# Mutating a minibinder against a HicB family protein

The target is a HicB family protein: MKTFTFKAVVEKDDGKWVAYVAELRDKGGATWGDTREEAIRNLEEVIRLLLEDMEECGELNLFEEKLRKKGVKISLEPFISVTV

The starting binder: SSFRNFFIRGSSSNFNIILSQYLILARIMKSSGSSEDSPEVRRFVKRFLRTLRRLLKRHGISAEDFLDEVEEGEGLPEDFKESLKEIIKKVIKQ

Predicted complex (target, then binder):
């Protein structure tokens, strides 16, 4: 069991809230919601789905190493960080 | 804004999640010059299908109910709706 910490960017756009994570940009680590909180919850689900898929495909360890080389903090439980 | 053209009033959280993931696939397909057989496109299609199946199972949503939400999505381009429905039907077949 591993926890990944990502900085999320959350921005209001045309009556919706867009949320994304730079480290997952090439894999679709972005979504939106009707409120800021919904966008964050939706992004958490997106990130979980992406990480679970990487684990199923045997790619999670390589992704983890890429994060460590960039100085991204890794813990044992999944969660998301939000910057305001 | 790459997402705003696909915002739908009253759409569910699960719909927004899947739609955002499909938009990434659609951009990959467009940048590949409509080459549906490229290894990159095939890889993203497979990942999208796995993600869709996992989301539907996790939330107890039938693929048929999700197709209804796509069809009811006012403001979505019709060719976009058709492409998304075809991919979702692959989940039903499995």

Every structure and binding effect described here is computed, not measured.

## Step 1: p.Phe7Met/p.Asn16Thr/p.Ile24His/p.Arg50Tyr

Problem: Is the binder worse after these mutations than at the start?

Solution: Yes, predicted binding is far worse. Originally, binder Phe7 and Asn16 rest against target Trp32, Ile24 meets target Gly28, and Arg50 forms a salt bridge with target Asp53. The variant cannot be placed reliably, so the cause stays open.

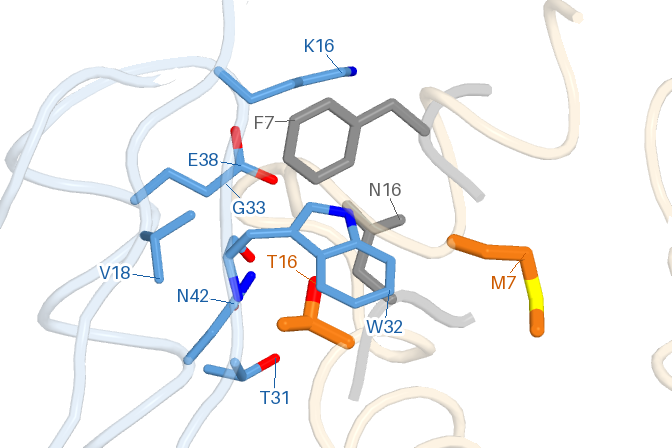
p.Asn16Thr and p.Phe7Met overlaid on the earlier pose near target Lys16 and Trp32, with old side chains gray, new ones orange and target residues blue. Only one of the repeated predictions is pictured each time, with dashes for its possible hydrogen bonds; the text counts only contacts that most of the models share.

## Step 2: p.Ile24His/p.Arg47Glu/p.Arg58Glu

Problem: Would these mutations tighten or loosen the grip on the target?

Solution: Loosen it greatly, the prediction says. Binder Arg47 originally touches target Asp53, and Arg58 pairs with target Glu45 and Glu52. No dependable pose emerges, but glutamates would plausibly be repelled by this acidic surface.

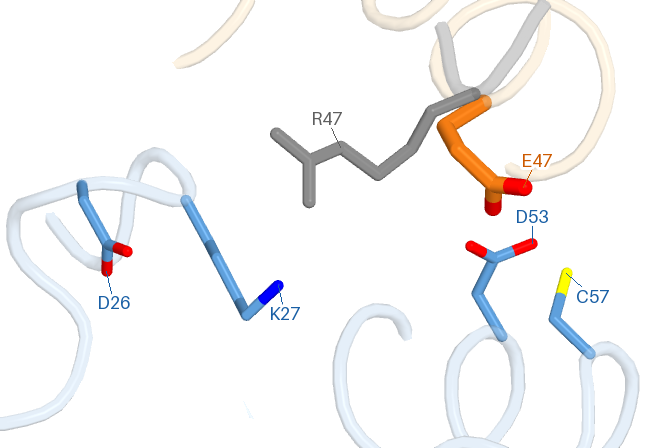
p.Arg47Glu overlaid on the earlier pose near target Lys27 and Asp53.

## Step 3: p.Phe6Tyr/p.Leu23Ile

Problem: Does this pair tend to improve or spoil binding?

Solution: It improves predicted binding, and the variant becomes the current lead. Before and after, binder position 6 grazes target Trp32 while position 23 sits against it. Isoleucine may fit the ring better, and binder Ser1 gains a hydrogen bond to target Asp13, but neither mutation can take sole credit.

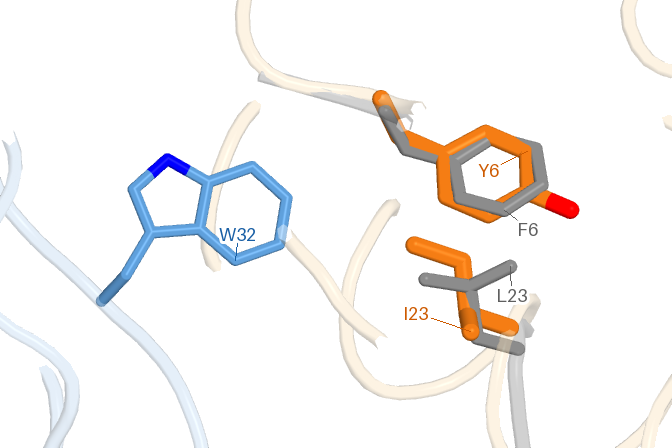
p.Leu23Ile and p.Phe6Tyr beside target Trp32.

## Step 4: p.Asp37Asn/p.Thr51Ile/p.Gly73Val

Problem: Would you expect these mutations to loosen the binder's hold?

Solution: No, the modelled hold tightens, and all three are carried forward. Binder positions 37 and 73 make no lasting target contact. Position 51 still leans on target Leu49, and nonpolar isoleucine may suit that leucine better than threonine does, though it is not tested alone.

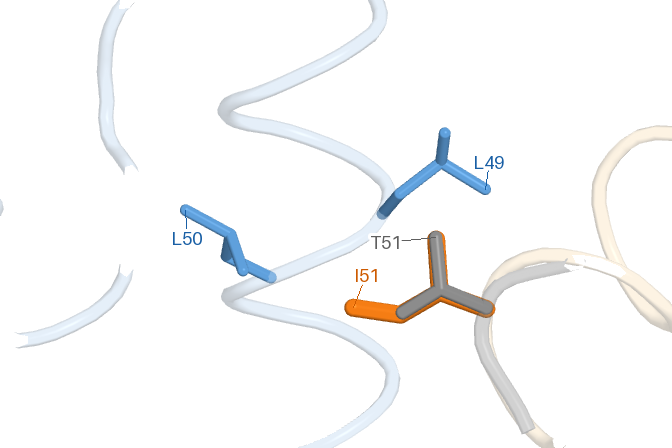
p.Thr51Ile beside target Leu49 and Leu50.

## Step 5: p.His59Lys

Problem: Does p.His59Lys leave the binder worse than the current lead?

Solution: No, it is predicted to bind better and is kept. Binder His59 hydrogen-bonds to target Glu45, whereas lysine only brushes it, so direct contact does not explain the gain. The positive charge may suit the acidic surroundings. Elsewhere, binder Ile51 and Leu55 gain packing, and Asn16 a backbone hydrogen bond to target Thr31.

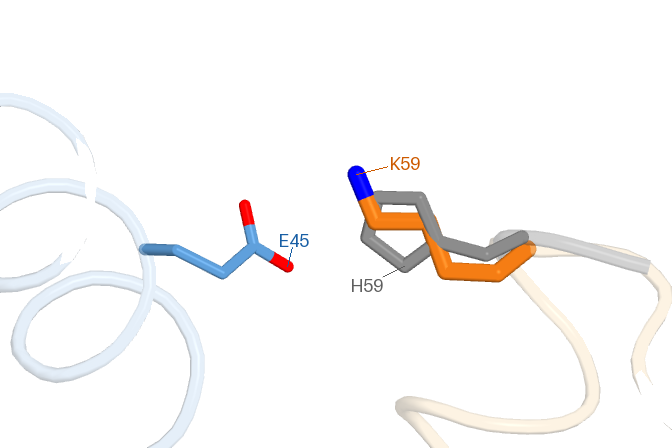
p.His59Lys beside target Glu45.

## Step 6: p.Phe3Leu/p.Ser13Ile/p.Arg50Ala

Problem: Would this trio tighten or loosen the grip?

Solution: Loosen it sharply, by prediction. Binder position 3 leaves the target patch of Val18, Ala30, Thr31 and Trp32. Isoleucine cannot replace Ser13's hydrogen bonds to target Glu38 and Asn42, and Ala50 forfeits the salt bridge to target Asp53. Any of these losses could matter.

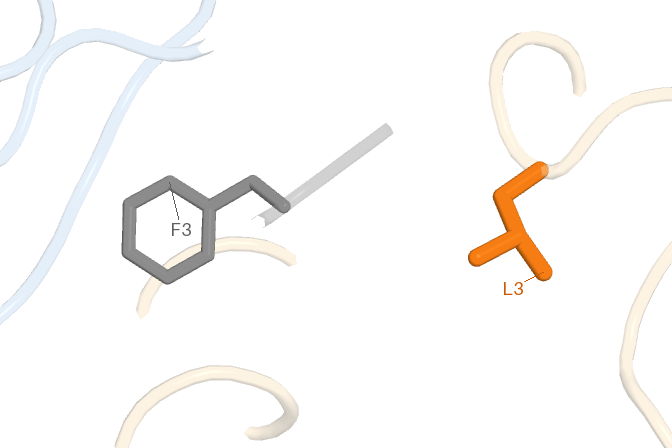
p.Phe3Leu with the old binder overlaid on the new pose and no target residue near enough to draw.

## Step 7: p.Ser13Gly/p.Lys59Gly

Problem: Are these glycines likely to improve binding or spoil it?

Solution: They spoil predicted binding badly. Binder Gly13 lacks the hydrogen bonds to target Glu38 and Asn42, and position 59 loses its light touch on target Glu45. Flexible glycine may also destabilize both binder helices.

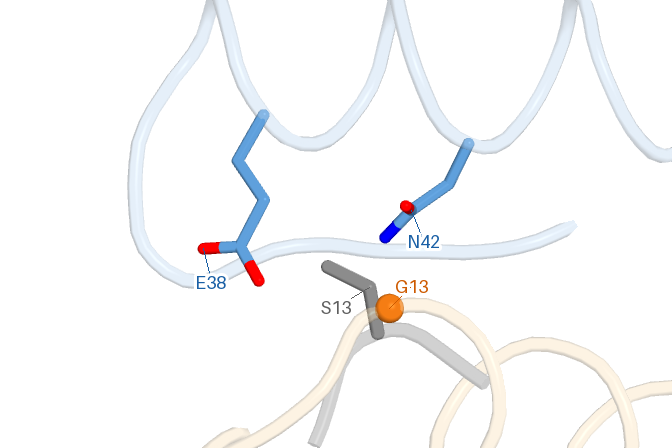
p.Ser13Gly beside target Glu38 and Asn42.

## Step 8: p.Asn16Met

Problem: Would you expect p.Asn16Met to loosen the hold?

Solution: Yes, the computed hold loosens. Binder Asn16 hydrogen-bonds to target Thr31 and Trp32. Methionine lies against target Trp32 and Glu38 but makes neither bond, suggesting that packing alone is a poor substitute for a polar group here.

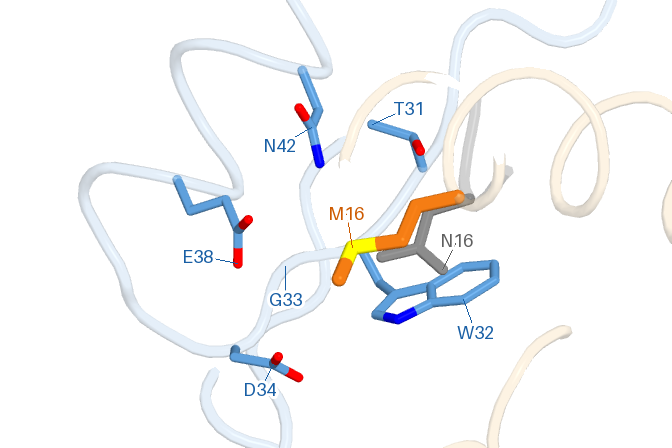
p.Asn16Met among target Thr31, Trp32 and Glu38.

## Step 9: p.Arg4Ser

Problem: Is the binder worse after p.Arg4Ser than the current lead?

Solution: No, predicted binding is about the same, and the current lead keeps Arg4. Serine exchanges a salt bridge with target Asp13 for contact with target Asp14, so this loop's charge pair seems dispensable.

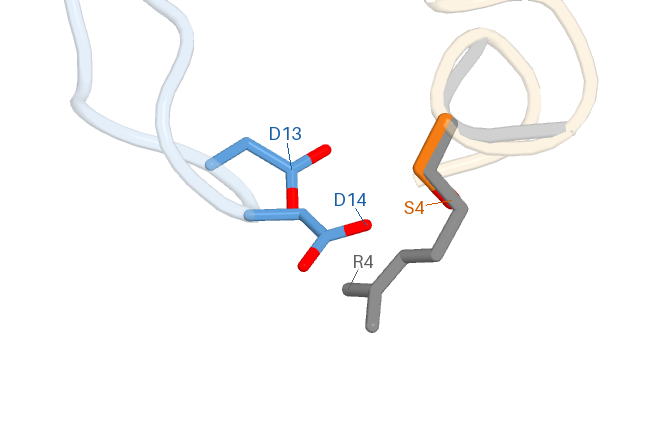
p.Arg4Ser beside target Asp13 and Asp14.

## Step 10: p.Phe3Leu/p.Asn16His

Problem: Would these two mutations tighten or loosen the grip?

Solution: They are predicted to loosen it. Binder His16 preserves asparagine's hydrogen bonds, but Leu3 reaches only Trp32 of its former target patch, and binder Phe7 slips off target Asp14 and Lys16. Either the reduced loop packing or the bulkier histidine could be responsible.

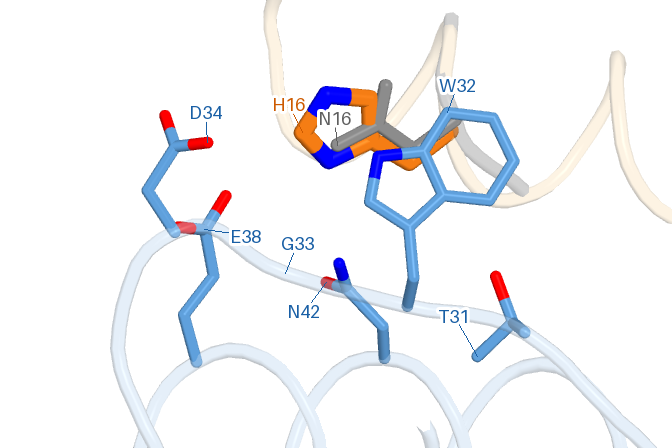
p.Asn16His among target Thr31, Trp32 and Glu38.

## Step 11: p.Phe3Ile/p.Tyr6Trp/p.Phe7Ile

Problem: Do these loop mutations tend to improve or spoil binding?

Solution: Seemingly neither, in the prediction, so the current lead stays. Binder Ile3 touches only target Trp32, while Trp6 and Ile7 find no stable partner. Binder Ile8 now settles against target Trp32, which may compensate. The loop's phenylalanines appear replaceable in some combinations.

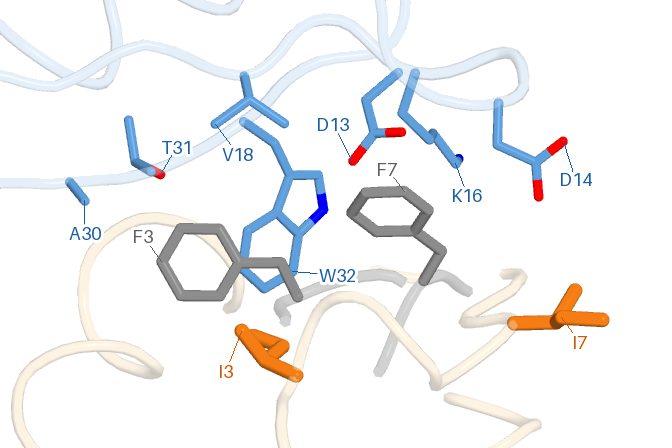
p.Phe3Ile and p.Phe7Ile near target Asp14, Lys16, Val18 and Trp32.

## Step 12: p.Arg4Ala/p.Ile17Arg/p.Arg58Lys

Problem: Should we expect this set to loosen the hold?

Solution: Yes, the predicted hold is far weaker. In the current lead, binder Ile17 nestles against target Asn42, Glu45 and Val46, where a long, charged arginine may not fit. The salt bridges of binder Arg4 and Arg58 are also at stake, and the variant's pose is too uncertain to assign blame.

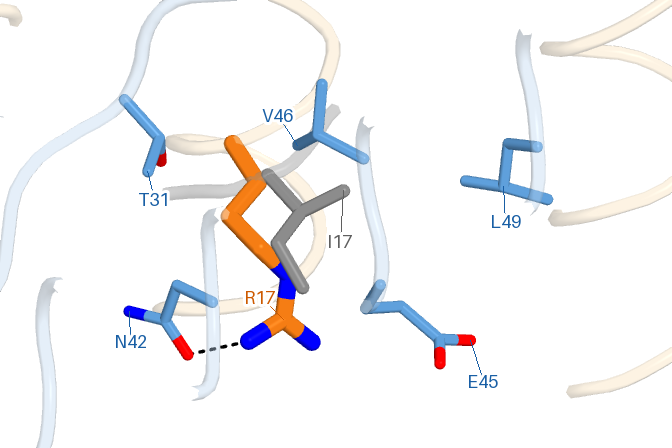
p.Ile17Arg near target Asn42, Glu45 and Val46.

## Step 13: p.Asn5Gly/p.Ile24Phe/p.Arg43Phe/p.Val45Lys

Problem: Is this variant a worse binder than the current lead?

Solution: No, it is predicted to bind better, and all four mutations are kept. Where binder Ile24 meets only target Gly28, phenylalanine's broad ring covers target Asp26, Lys27 and Gly28. Binder Phe43 adds contact with target Glu59, while positions 5 and 45 remain off the interface. The rings plausibly help, though neither is tested alone.

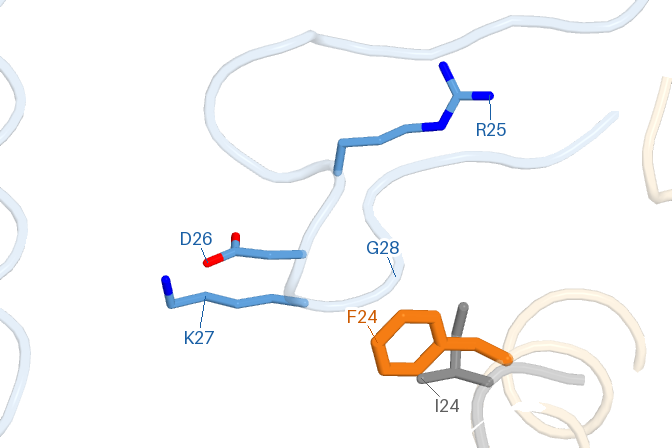
p.Ile24Phe beside target Asp26, Lys27 and Gly28.

## Step 14: p.Ile17Ser/p.Ser20Leu/p.Ile51Tyr/p.Lys59Ala

Problem: Would this combination tighten or loosen the grip?

Solution: Loosen it severely, by computation, with no trustworthy pose to explain why. Binder Ser20 hydrogen-bonds to target Thr31 and the backbone of target Ala30, which leucine's side chain cannot do. Binder Ser17 may also leave a gap over target Val46, and Tyr51 may crowd target Leu49.

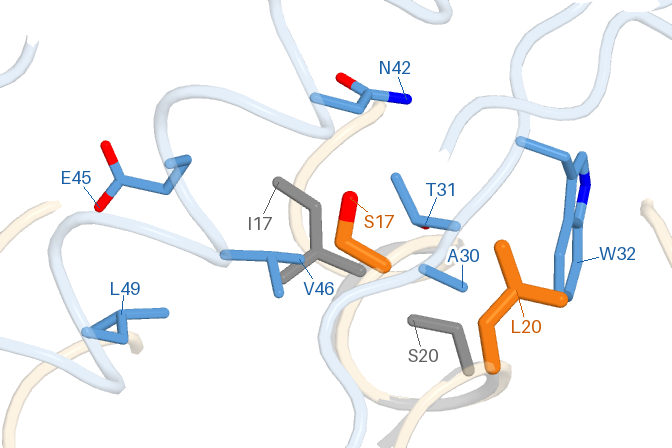
p.Ser20Leu and p.Ile17Ser overlaid on the earlier pose near target Ala30, Thr31 and Val46.

## Step 15: p.Arg4Glu/p.Phe24Tyr/p.Arg50Phe/p.Arg58Tyr

Problem: Do these mutations improve binding or spoil it?

Solution: They spoil modelled binding by a wide margin. Binder Tyr24 adds hydrogen bonds to the backbone of target Asp26 and Lys27, but replacing the arginines removes their salt bridges to target Asp13, Asp53, Glu45 and Glu52. The lost charge pairing probably outweighs any gain.

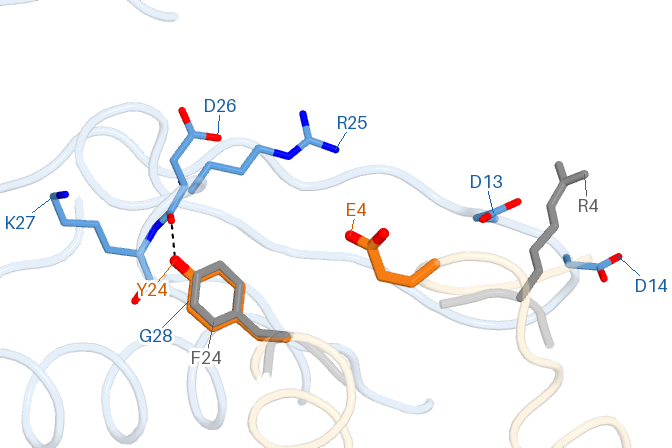
p.Phe24Tyr and p.Arg4Glu with target Asp13, Asp26 and Lys27.

## Step 16: p.Arg50Lys

Problem: Would you expect p.Arg50Lys to loosen the hold?

Solution: No, the predicted hold is about the same, and Arg50 stays. Lysine keeps the salt bridge to target Asp53 and adds one to target Glu56, while binder Phe43 loses touch with target Glu59. Positive charge seems to matter more here than exact shape.

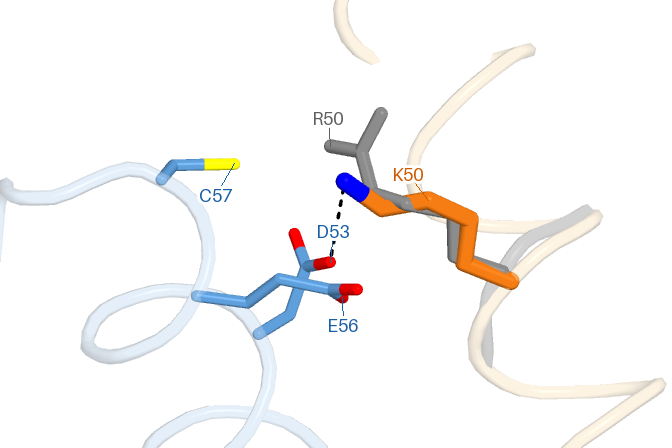
p.Arg50Lys beside target Asp53 and Glu56.

## Step 17: p.Ile8Thr/p.Asn16Asp/p.Phe43Trp/p.Arg50Pro

Problem: Is the binder worse with these mutations than the current lead?

Solution: Yes, it is expected to bind far worse. Without a reliable pose, reasons are tentative. Binder Pro50 cannot form the salt bridge to target Asp53 and may kink its helix, while Asp16 would bring negative charge near target Glu38.

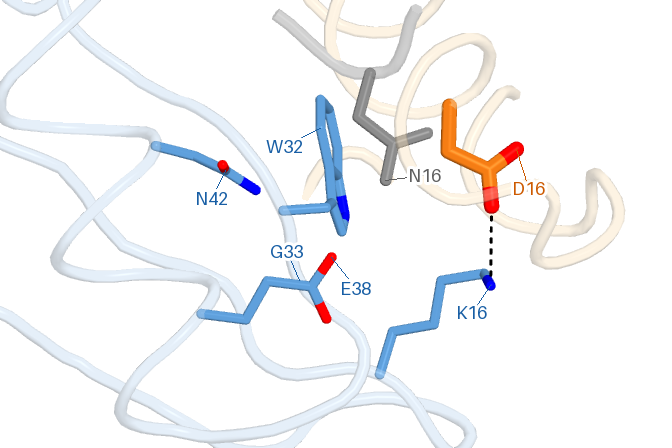
p.Asn16Asp near target Trp32, Glu38 and Asn42.

## The final design and what this target wants

The best design comes from step 13 and is predicted to bind far better than the start. It carries p.Asn5Gly/p.Phe6Tyr/p.Leu23Ile/p.Ile24Phe/p.Asp37Asn/p.Arg43Phe/p.Val45Lys/p.Thr51Ile/p.His59Lys/p.Gly73Val.

Its sequence: SSFRGYFIRGSSSNFNIILSQYIFLARIMKSSGSSENSPEVRFFKKRFLRILRRLLKRKGISAEDFLDEVEEVEGLPEDFKESLKEIIKKVIKQ

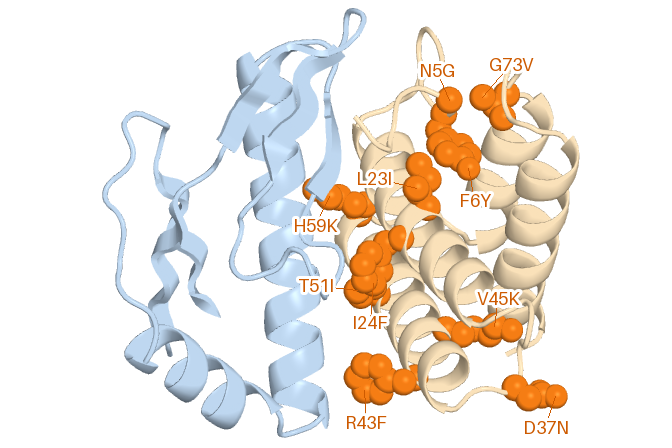
The final complex, with the target pale blue, the binder pale orange and side chains that differ from the start as orange spheres.

The predictions favor a binder that surrounds target Trp32 with nonpolar side chains, here Phe3, Phe7, Leu19 and Ile23. Along the binder's first helix, they favor small hydrogen-bonding residues at 13, 16 and 20, a hydrophobic one at 17, and probably an aromatic ring at 24.

On the second helix, they favor nonpolar residues at 51 and 55 against target Leu49, with positive charges at 47, 50, 54 and 58 facing the target's acidic helix, and lysine over histidine at 59. They lean against stripping or reversing those charges, replacing the small polar residues with greasy ones, or putting glycine or proline into the helices, although most of that evidence comes from combined mutations.